# Nanobody variants against an anti-sigma factor from Actinomycetota

The site on this anti-sigma factor from Actinomycetota posed a problem of mixed chemistry. Its helices placed acidic side chains and a few arginines right beside exposed leucine, isoleucine and phenylalanine. A binder had to cover the nonpolar surface without leaving the neighbouring charges stripped of water and short of partners.

Target sequence: MDEVKLTLPATPDFIRLARLTASGLASRMGFTVDEVEDLRLAIDELCFALTGNPPPSGTVELRYQLDGGALVIEGVGHFNGKASLPLTLTDLSERILDALVDEHELLADSGEPRFRLLKNRHTTA

Starting nanobody (VHH) sequence: DVQLVESGGGLVQPGGSLRLSCAASGFTSSLRVMGWFRQAPGKEREFIGAILLSIGTTFYAVSVKGRFTISRDNSKNTLYLQMNSLRPEDTAVYYCAAGDVLPGFSPEFFDYWGQGTLVTVSS

The predicted pose of the binder on its target:
């Protein structure tokens, strides 16, 4: 059990499952309560960066990889139409993510927008 | 329910200092961020700074970095904004805000707001 995949409609109600899944996986991996809360905030930042508000129609595909003491989460947007918001992180969002997770990336290329994050367990618990 | 009450506003000369307080009552374990915004007449609310409650990390808008400092009293659920080297353009109503989901610290994602406290910087 080292990978979980989800495909969700790009709507706020269904995107909330992305953070619930991450919370459940992180808790099973022994992340502290604070680490789980940090991860939850980071996913919200990256999902918002991916979809904007309001989100476009389409889906978000998520992949959760459990690798020892690390949780890696990737998201890809499969949207029906052009994204109407900038697909870059603001300086403030960059600093928020730097404080919450160990690695993060947002790719707003000519294909499908995507993000990646990584959070290690235990180094600060 | 969470209630936020600001205090400490007033009239101050340019170059002066003020310390604002925000007392949180009814505080729940679901709050993860507290912050400060300000609004001058006829303008949109401007982000000033925030603190992540889990790890204590602070963030500041460029316009106030180096002059304003956020801190909190761990025993009282009280957030502070120390404002130094105040300028006339800092004149605004200052609001305390709190929430549990805050993409980019955008004001639409803060669930709780105080009533505001007026800061006037003039000679």
């Amino acid at each position: 059990m080292d990978e979980v995949k989800l495909t969700l409609p790009a709507t706020p109600d269904f995107i909330r499952l992305a953070r619930l899944t991450a919370s459940g996986l992180a808790s099973r991996m022994g992340f502290t309560v604070d680490e789980v809360e940090d991860l939850r905030l980071a996913i919200d930042e990256l999902c918002f960066a991916l979809t904007g508000n309001p989100p476009p129609s389409g889906t978000v595909e998520l992949r959760y990889q459990l690798d020892g003491g690390a949780l890696v989460i990737e998201g890809v947007g499969h949207f029906n139409g052009k994204a109407s918001l900038p697909l870059t992180l603001t300086d403030l969002s960059e600093r928020i993510l730097d404080a919450l997770v160990d690695e993060h990336e947002l790719l707003a290329d000519s294909g499908e927008p995507r993000f990646r994050l990584l959070k290690n367990r235990h180094t600060t618990a | 329910d969470v209630q936020l009450v600001e205090s400490g506003g007033g009239l101050v000369q340019p170059g002066g200092s003020l310390r604002l307080s925000c007392a949180a009552s009814g505080f729940t374990s679901s709050l993860r961020v507290m912050g400060w915004f300000r609004q001058a007449p006829g303008k949109e609310r401007e982000f000033i700074g925030a603190i992540l409650l889990s790890i204590g990390t602070t963030f500041y808008a460029v316009s106030v970095k180096g002059r304003f400092t956020i801190s909190r009293d761990n025993s009282k659920n009280t957030l502070y904004l120390q404002m130094n080297s105040l300028r006339p353009e800092d004149t605004a109503v200052y609001y305390c805000a709190a929430g549990d989901v805050l993409p980019g610290f955008s004001p639409e994602f803060f669930d709780y707001w105080g009533q505001g406290t007026l800061v006037t910087v003039s000679s």

Nothing here was measured: both the structures and the effects of the edits came from computational prediction. Residues were numbered sequentially along each chain, not by an antibody scheme. Each mutant was made from, and compared with, the best design at that point, called the parent sequence.

(1) R32P, in CDR1, left the prediction essentially unchanged. The binder's Arg32 had formed a salt bridge with the target's Glu37, but had also sat near the like charge of target Arg40. Proline only grazed those two residues and Leu41. Removing an attraction and a repulsion together may have roughly cancelled out. The parent sequence kept its arginine.

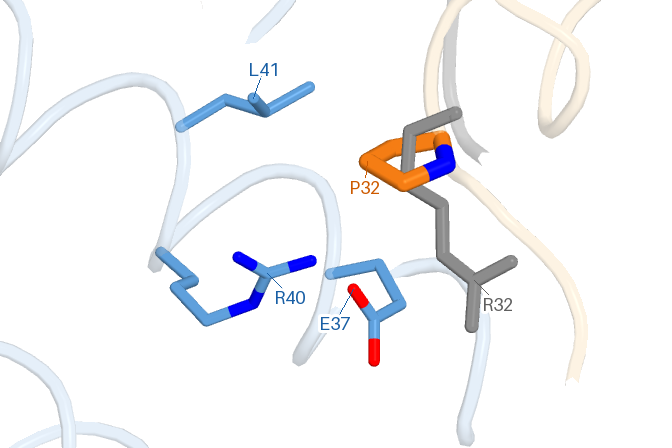
R32P beside target Glu37, Arg40 and Leu41, with the old side chain in gray, the new one in orange and the target's residues in blue. These views use one predicted model apiece and draw its polar contacts as dashes; the text counts only contacts that most of the models share.

(2) L52I, in CDR2, gave a predicted gain and entered the parent sequence. Both leucine and isoleucine rested against the target's Leu100, so the contacts did not explain the difference. Isoleucine branches closer to the backbone, and it may have presented the same nonpolar volume in a more suitable shape.

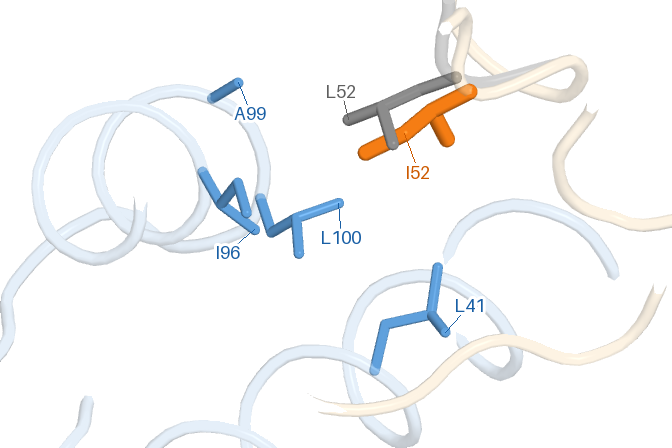
L52I with target Leu41, Ile96, Ala99 and Leu100.

(3) The CDR3 edit F105L brought a predicted loss and was dropped. The binder's Phe105 had lain against the target's Leu92 and Ile96, whereas the mutant could not be placed on the target with confidence. Leucine is also hydrophobic, so the patch probably favored the reach or broad face of the ring.

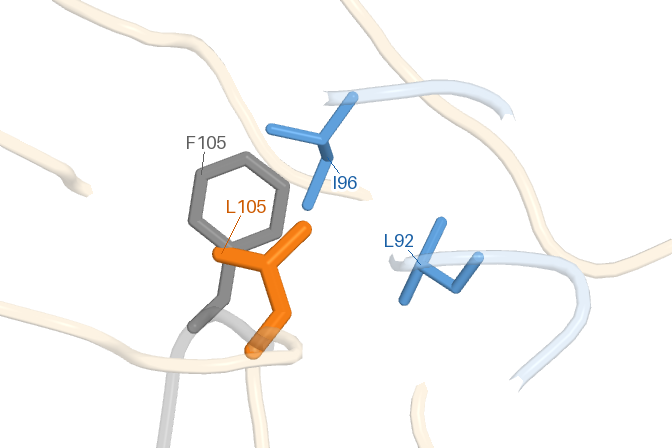
F105L with target Leu92 and Ile96.

(4) D100E, also in CDR3, produced neither a predicted gain nor a loss, and the parent sequence stood. The binder's Asp100 had made a salt bridge with target Arg40, while the longer glutamate merely brushed target Leu41. The ion pair apparently contributed little overall, as is common where water competes for both charges.

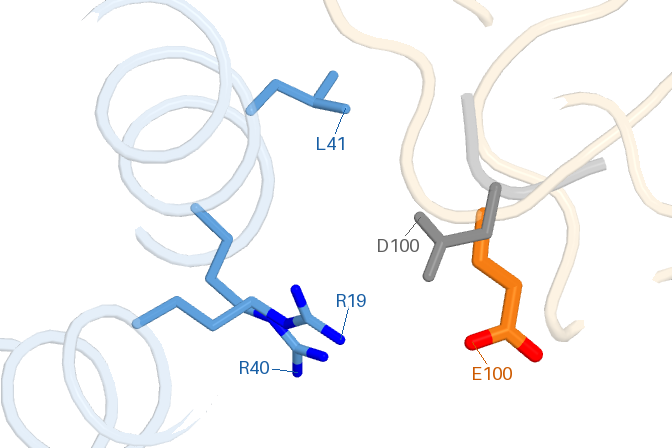
D100E with target Arg19, Arg40 and Leu41.

(5) S54K in CDR2 and G104L in CDR3 together caused a large predicted loss, and neither was kept. The binder's Ser54 had touched target Asp34 and hydrogen-bonded to Asp38, and the backbone of its Gly104 had hydrogen-bonded to target Glu45. No reliable arrangement of the complex emerged for the mutant. Each edit put a long side chain where a small residue had made a close polar contact, so crowding was plausible, but the two effects could not be separated.

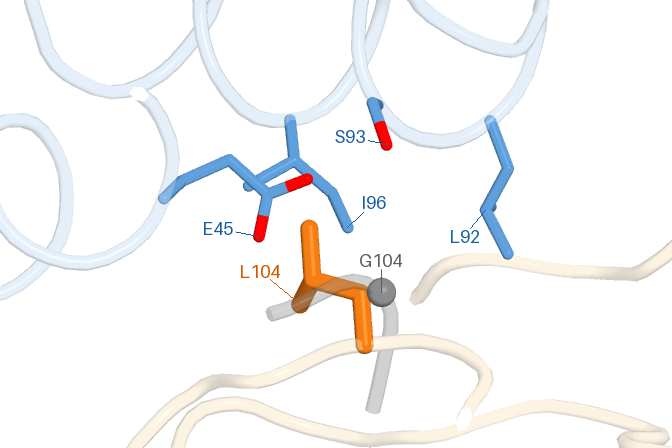
G104L with target Glu45, Leu92, Ser93 and Ile96.

(6) With F59W, in CDR2, the predicted loss was large. The binder's Phe59 had covered Leu92, Arg95 and Ile96 on one target helix, and with tryptophan the binding geometry became uncertain. The larger double ring may have been hard to accommodate there. Phenylalanine stayed in the parent sequence.

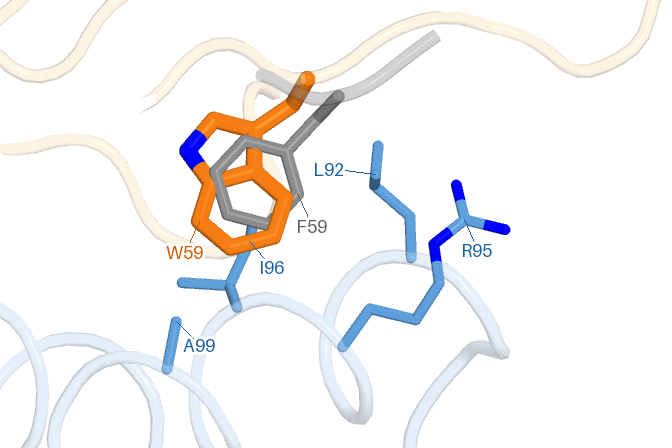
F59W with target Leu92, Arg95, Ile96 and Ala99.

(7) F59V, at the same position, likewise led to a large predicted loss and was discarded. Again there was no dependable model to show what replaced the contacts with target Leu92, Arg95 and Ile96. Valine was probably too short to reach across them. Together with the tryptophan result, this suggested that size and shape mattered as well as hydrophobicity.

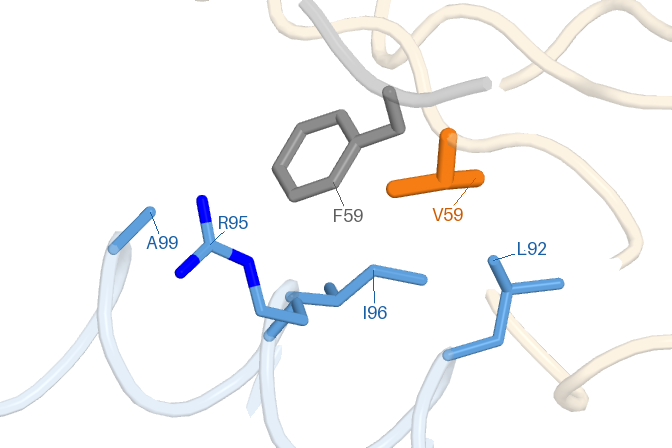
F59V with target Leu92, Arg95, Ile96 and Ala99.

(8) The adjacent CDR3 edits D100Q and V101I came out about level with the parent sequence and were not carried forward. Glutamine gave up the salt bridge to target Arg40 for a glancing contact with Leu41. The binder's Val101 had only skimmed that leucine, whereas Ile101 reached target Phe48. Elsewhere, binder Ser54 lost its contact with target Asp34. The new packing may have offset the losses, or all these changes may have been minor.

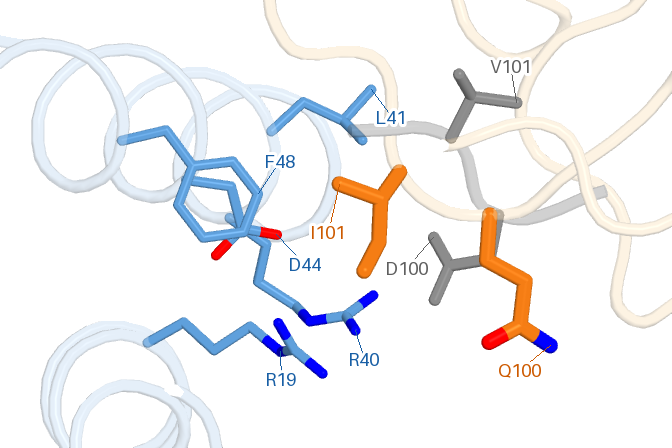
D100Q and V101I with target Arg19, Arg40, Leu41, Asp44 and Phe48.

(9) Combining S54R in CDR2 with L102K in CDR3 resulted in a predicted loss. Arg54 stayed against target Asp34 and replaced serine's hydrogen bond to Asp38 with a salt bridge. Lys102, like the leucine before it, hardly met target Glu45. Meanwhile, the binder's Ile52 came away from target Leu100. Extra positive charge suited this acidic surface in principle, but may not have made up for the lost nonpolar packing. Neither edit could be blamed alone, and both were dropped.

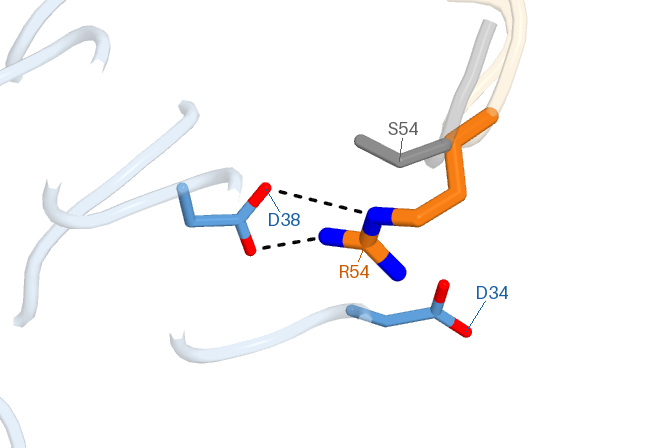
S54R with target Asp34 and Asp38.

(10) Combining I55R in CDR2 with L102P in CDR3 yielded a large predicted gain, and both edits joined the parent sequence. The binder's Ile55 had leaned on target Ala99. Arg55 instead lay against target Asp38 and formed a salt bridge with it, despite the nearby positive charge of target Lys119. Where Leu102 had scarcely reached target Glu45, Pro102 settled onto target Leu41 and Ile96. Binder Asp100 also gained a salt bridge to target Arg19, while binder Ser54 lost its hydrogen bond to Asp38. Proline may have stiffened the loop while covering nonpolar surface, but this mutant alone could not divide the credit.

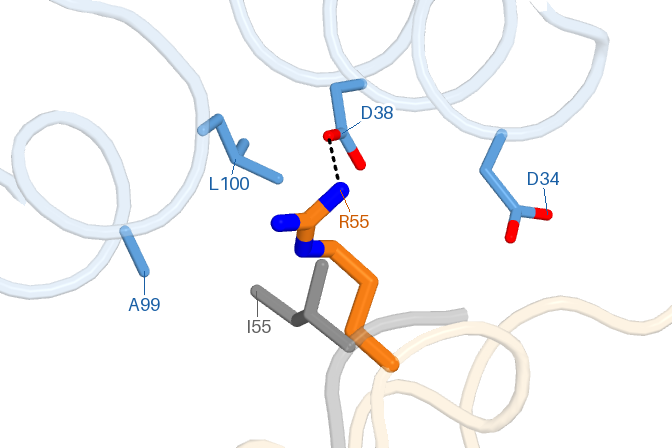
I55R with target Asp34, Asp38, Ala99 and Leu100.

(11) T57M, in CDR2, made no appreciable difference to the prediction and was not retained. Methionine turned threonine's marginal contact with target Ala99 into fuller packing, and binder Ile52 picked up target Leu41. The added contact may have been too modest to repay the cost of ordering a flexible side chain.

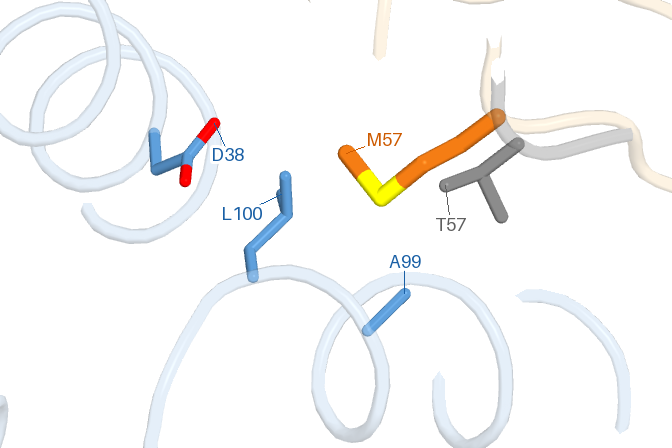
T57M with target Asp38, Ala99 and Leu100.

(12) P103L and G104A, neighbours in CDR3, registered a predicted loss and were set aside. Leu103 preserved proline's contacts with target Asp44 and Phe48 and added a backbone hydrogen bond to Glu45. Ala104 kept glycine's backbone bond to the same glutamate, and binder Phe109 gained a contact with target Asn53. These contacts did not account for the loss. Proline restricts the backbone and glycine permits unusual turns, so replacing them may have made the bound loop shape less favorable.

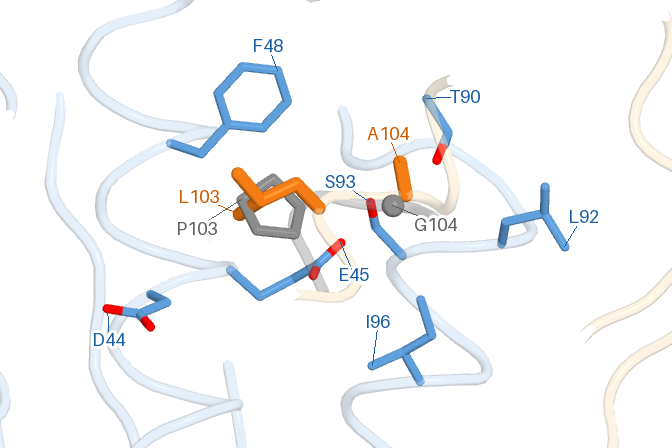
P103L and G104A with target Asp44, Glu45, Phe48, Leu92 and Ile96.

(13) F59W, now made in the parent sequence carrying Arg55 and Pro102, again gave a predicted loss, though a smaller one. This time the complex could be modelled. Tryptophan retained phenylalanine's contacts with target Leu92, Arg95, Ile96 and Ala99 and hydrogen-bonded to the backbone of Arg95, while binder Arg55 gained a contact with target Asp34. Nothing in these contacts explained the loss, though excess bulk remained a possible cause. The edit was left out.

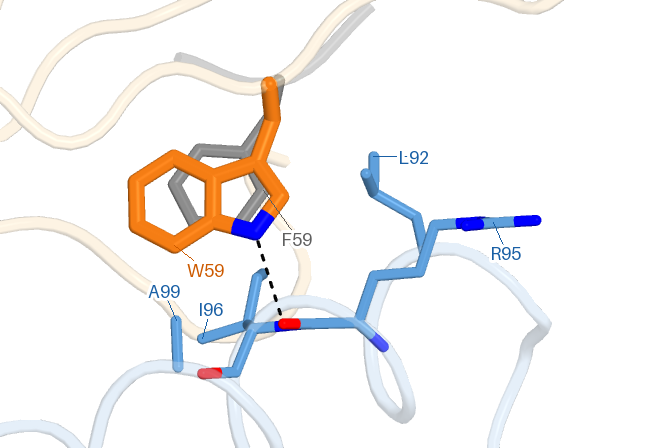
F59W with target Leu92, Arg95, Ile96 and Ala99.

(14) For the single CDR3 edit P103V, the outcome was a predicted loss, so proline remained. Valine met target Asp44 and Phe48 as proline had, and added a backbone hydrogen bond to Glu45 as leucine had. Because binder Gly104 was untouched, this mutant isolated position 103. Proline's constraint on the loop seemed to be worth more than the extra hydrogen bond.

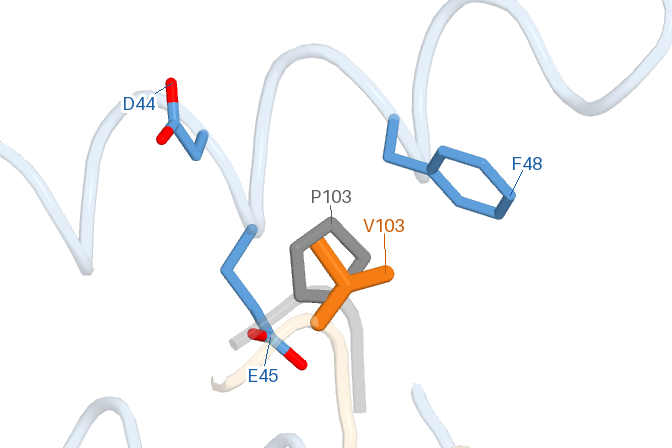
P103V with target Asp44, Glu45 and Phe48.

(15) F59L, in CDR2, delivered a predicted gain and was carried forward. Leucine held on to target Arg95 and Ile96 but gave up the ring's contacts with Leu92 and Ala99. Binder Ser54 recovered its hydrogen bond to target Asp38, and binder Asp100 lost its salt bridge to target Arg19. Leucine may have offered the reach that valine lacked with less bulk than either aromatic residue, letting CDR2 sit more comfortably.

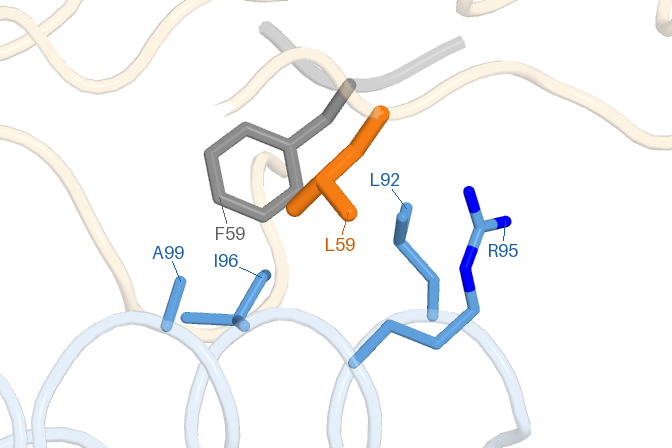
F59L with target Leu92, Arg95, Ile96 and Ala99.

(16) V101T, in CDR3, incurred a predicted loss and was not adopted. Valine had made only light contact with target Leu41. Threonine pressed against target Leu41 and Asp44 and hydrogen-bonded to Arg19 and Asp44, and binder Val33 also reached Leu41. However, binder Arg32 lost its contact with Leu41, and binder Pro102 left both Leu41 and Ile96. The new polar bonds appeared to have drawn the loop away from more valuable nonpolar packing.

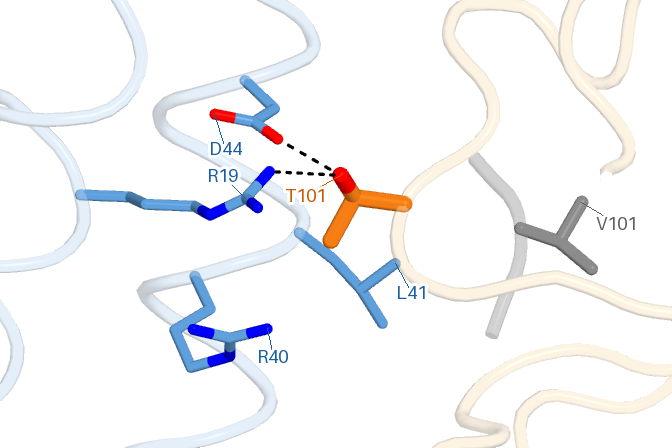
V101T with target Arg19, Arg40, Leu41 and Asp44.

(17) The CDR2 edit T57S was predicted to be roughly neutral, and threonine was kept. In this parent sequence, Thr57 sat against target Ala99, which the smaller serine only just reached. Binder Pro103 also lost its contact with target Asp44. Since neither methionine nor serine had shifted the outcome, position 57 seemed tolerant.

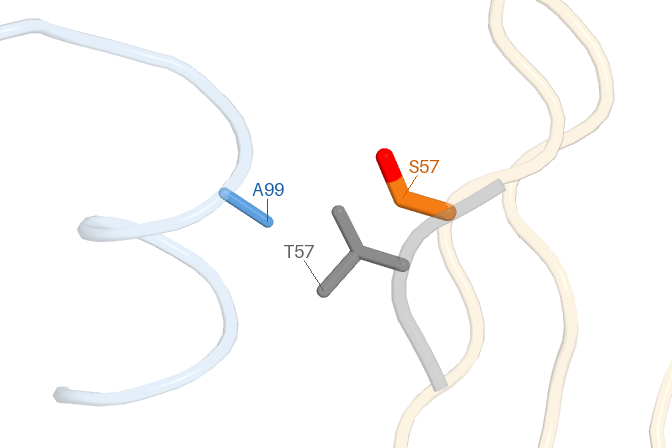
T57S with target Ala99.

(18) P102L, which restored the starting residue in CDR3, caused a large predicted loss, and the parent sequence was unchanged. Proline had nestled against target Leu41, Glu45 and Ile96, while leucine kept only a faint contact with Glu45. Binder Thr57 parted from target Ala99, and binder Pro103 from target Asp44. Binder Val101 gained a contact with Asp44 and binder Asp100 moved clear of the like charge of target Glu37, but these changes did not compensate. This reversal isolated Pro102 as a major contributor to the predicted binding, while the separate value of Arg55 remained unknown.

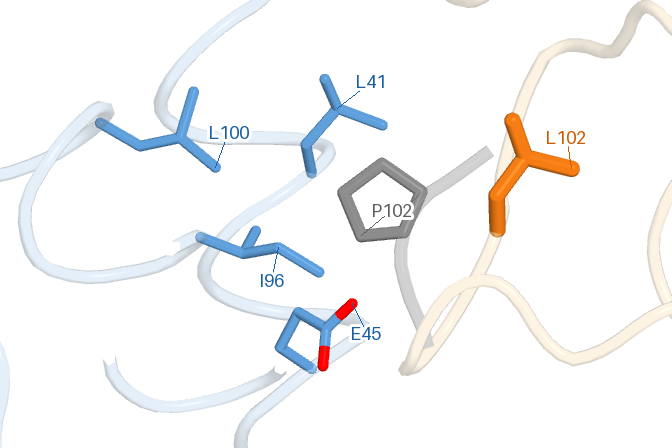
P102L with target Leu41, Glu45, Ile96 and Leu100.

The best design overall was mutant 15, which carried L52I, I55R, F59L and L102P. It showed a large predicted gain over the starting nanobody, and its interface was modelled with confidence.

Final sequence: DVQLVESGGGLVQPGGSLRLSCAASGFTSSLRVMGWFRQAPGKEREFIGAIILSRGTTLYAVSVKGRFTISRDNSKNTLYLQMNSLRPEDTAVYYCAAGDVPPGFSPEFFDYWGQGTLVTVSS

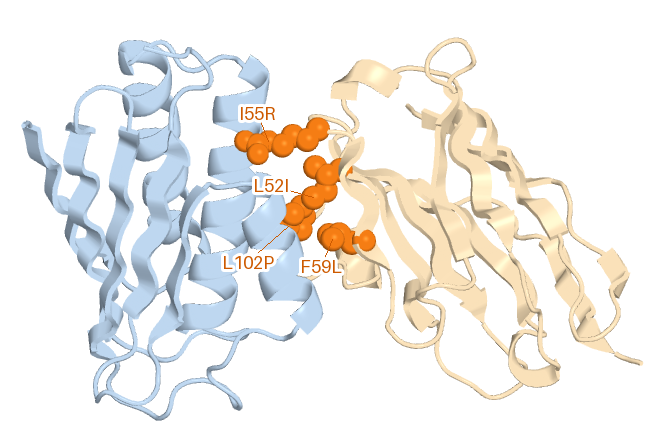
The whole final complex, with the target in pale blue, the binder in pale orange and the side chains changed by L52I, I55R, F59L and L102P as orange spheres.

The predictions favored a binder that covered the target's nonpolar surface with closely fitting side chains. In CDR3, this meant proline at 102 against target Leu41, Glu45 and Ile96, proline at 103 against Asp44 and Phe48, and an aromatic ring at 105 over Leu92 and Ile96. Gly104, whose backbone bonded to target Glu45, was best left alone, although it was only ever changed alongside another residue. In CDR2, the preference was for isoleucine at 52 against target Leu100 and a medium-sized leucine at 59 against Arg95 and Ile96. Binder Phe47 and Phe109 also covered target Leu92 and Phe48, respectively, but were never varied.

Among the polar contacts, the favored design met target Asp38 with Ser54 and Arg55, neither of which was tested alone, while binder positions 32, 57 and 100 tolerated the replacements tried. The predictions argued against tryptophan or valine at 59, leucine at 105, threonine at 101 and the replacement of either CDR3 proline at 102 or 103. Extra hydrogen bonds or salt bridges were no guarantee of a predicted gain, particularly when nonpolar packing or a loop proline was given up with them.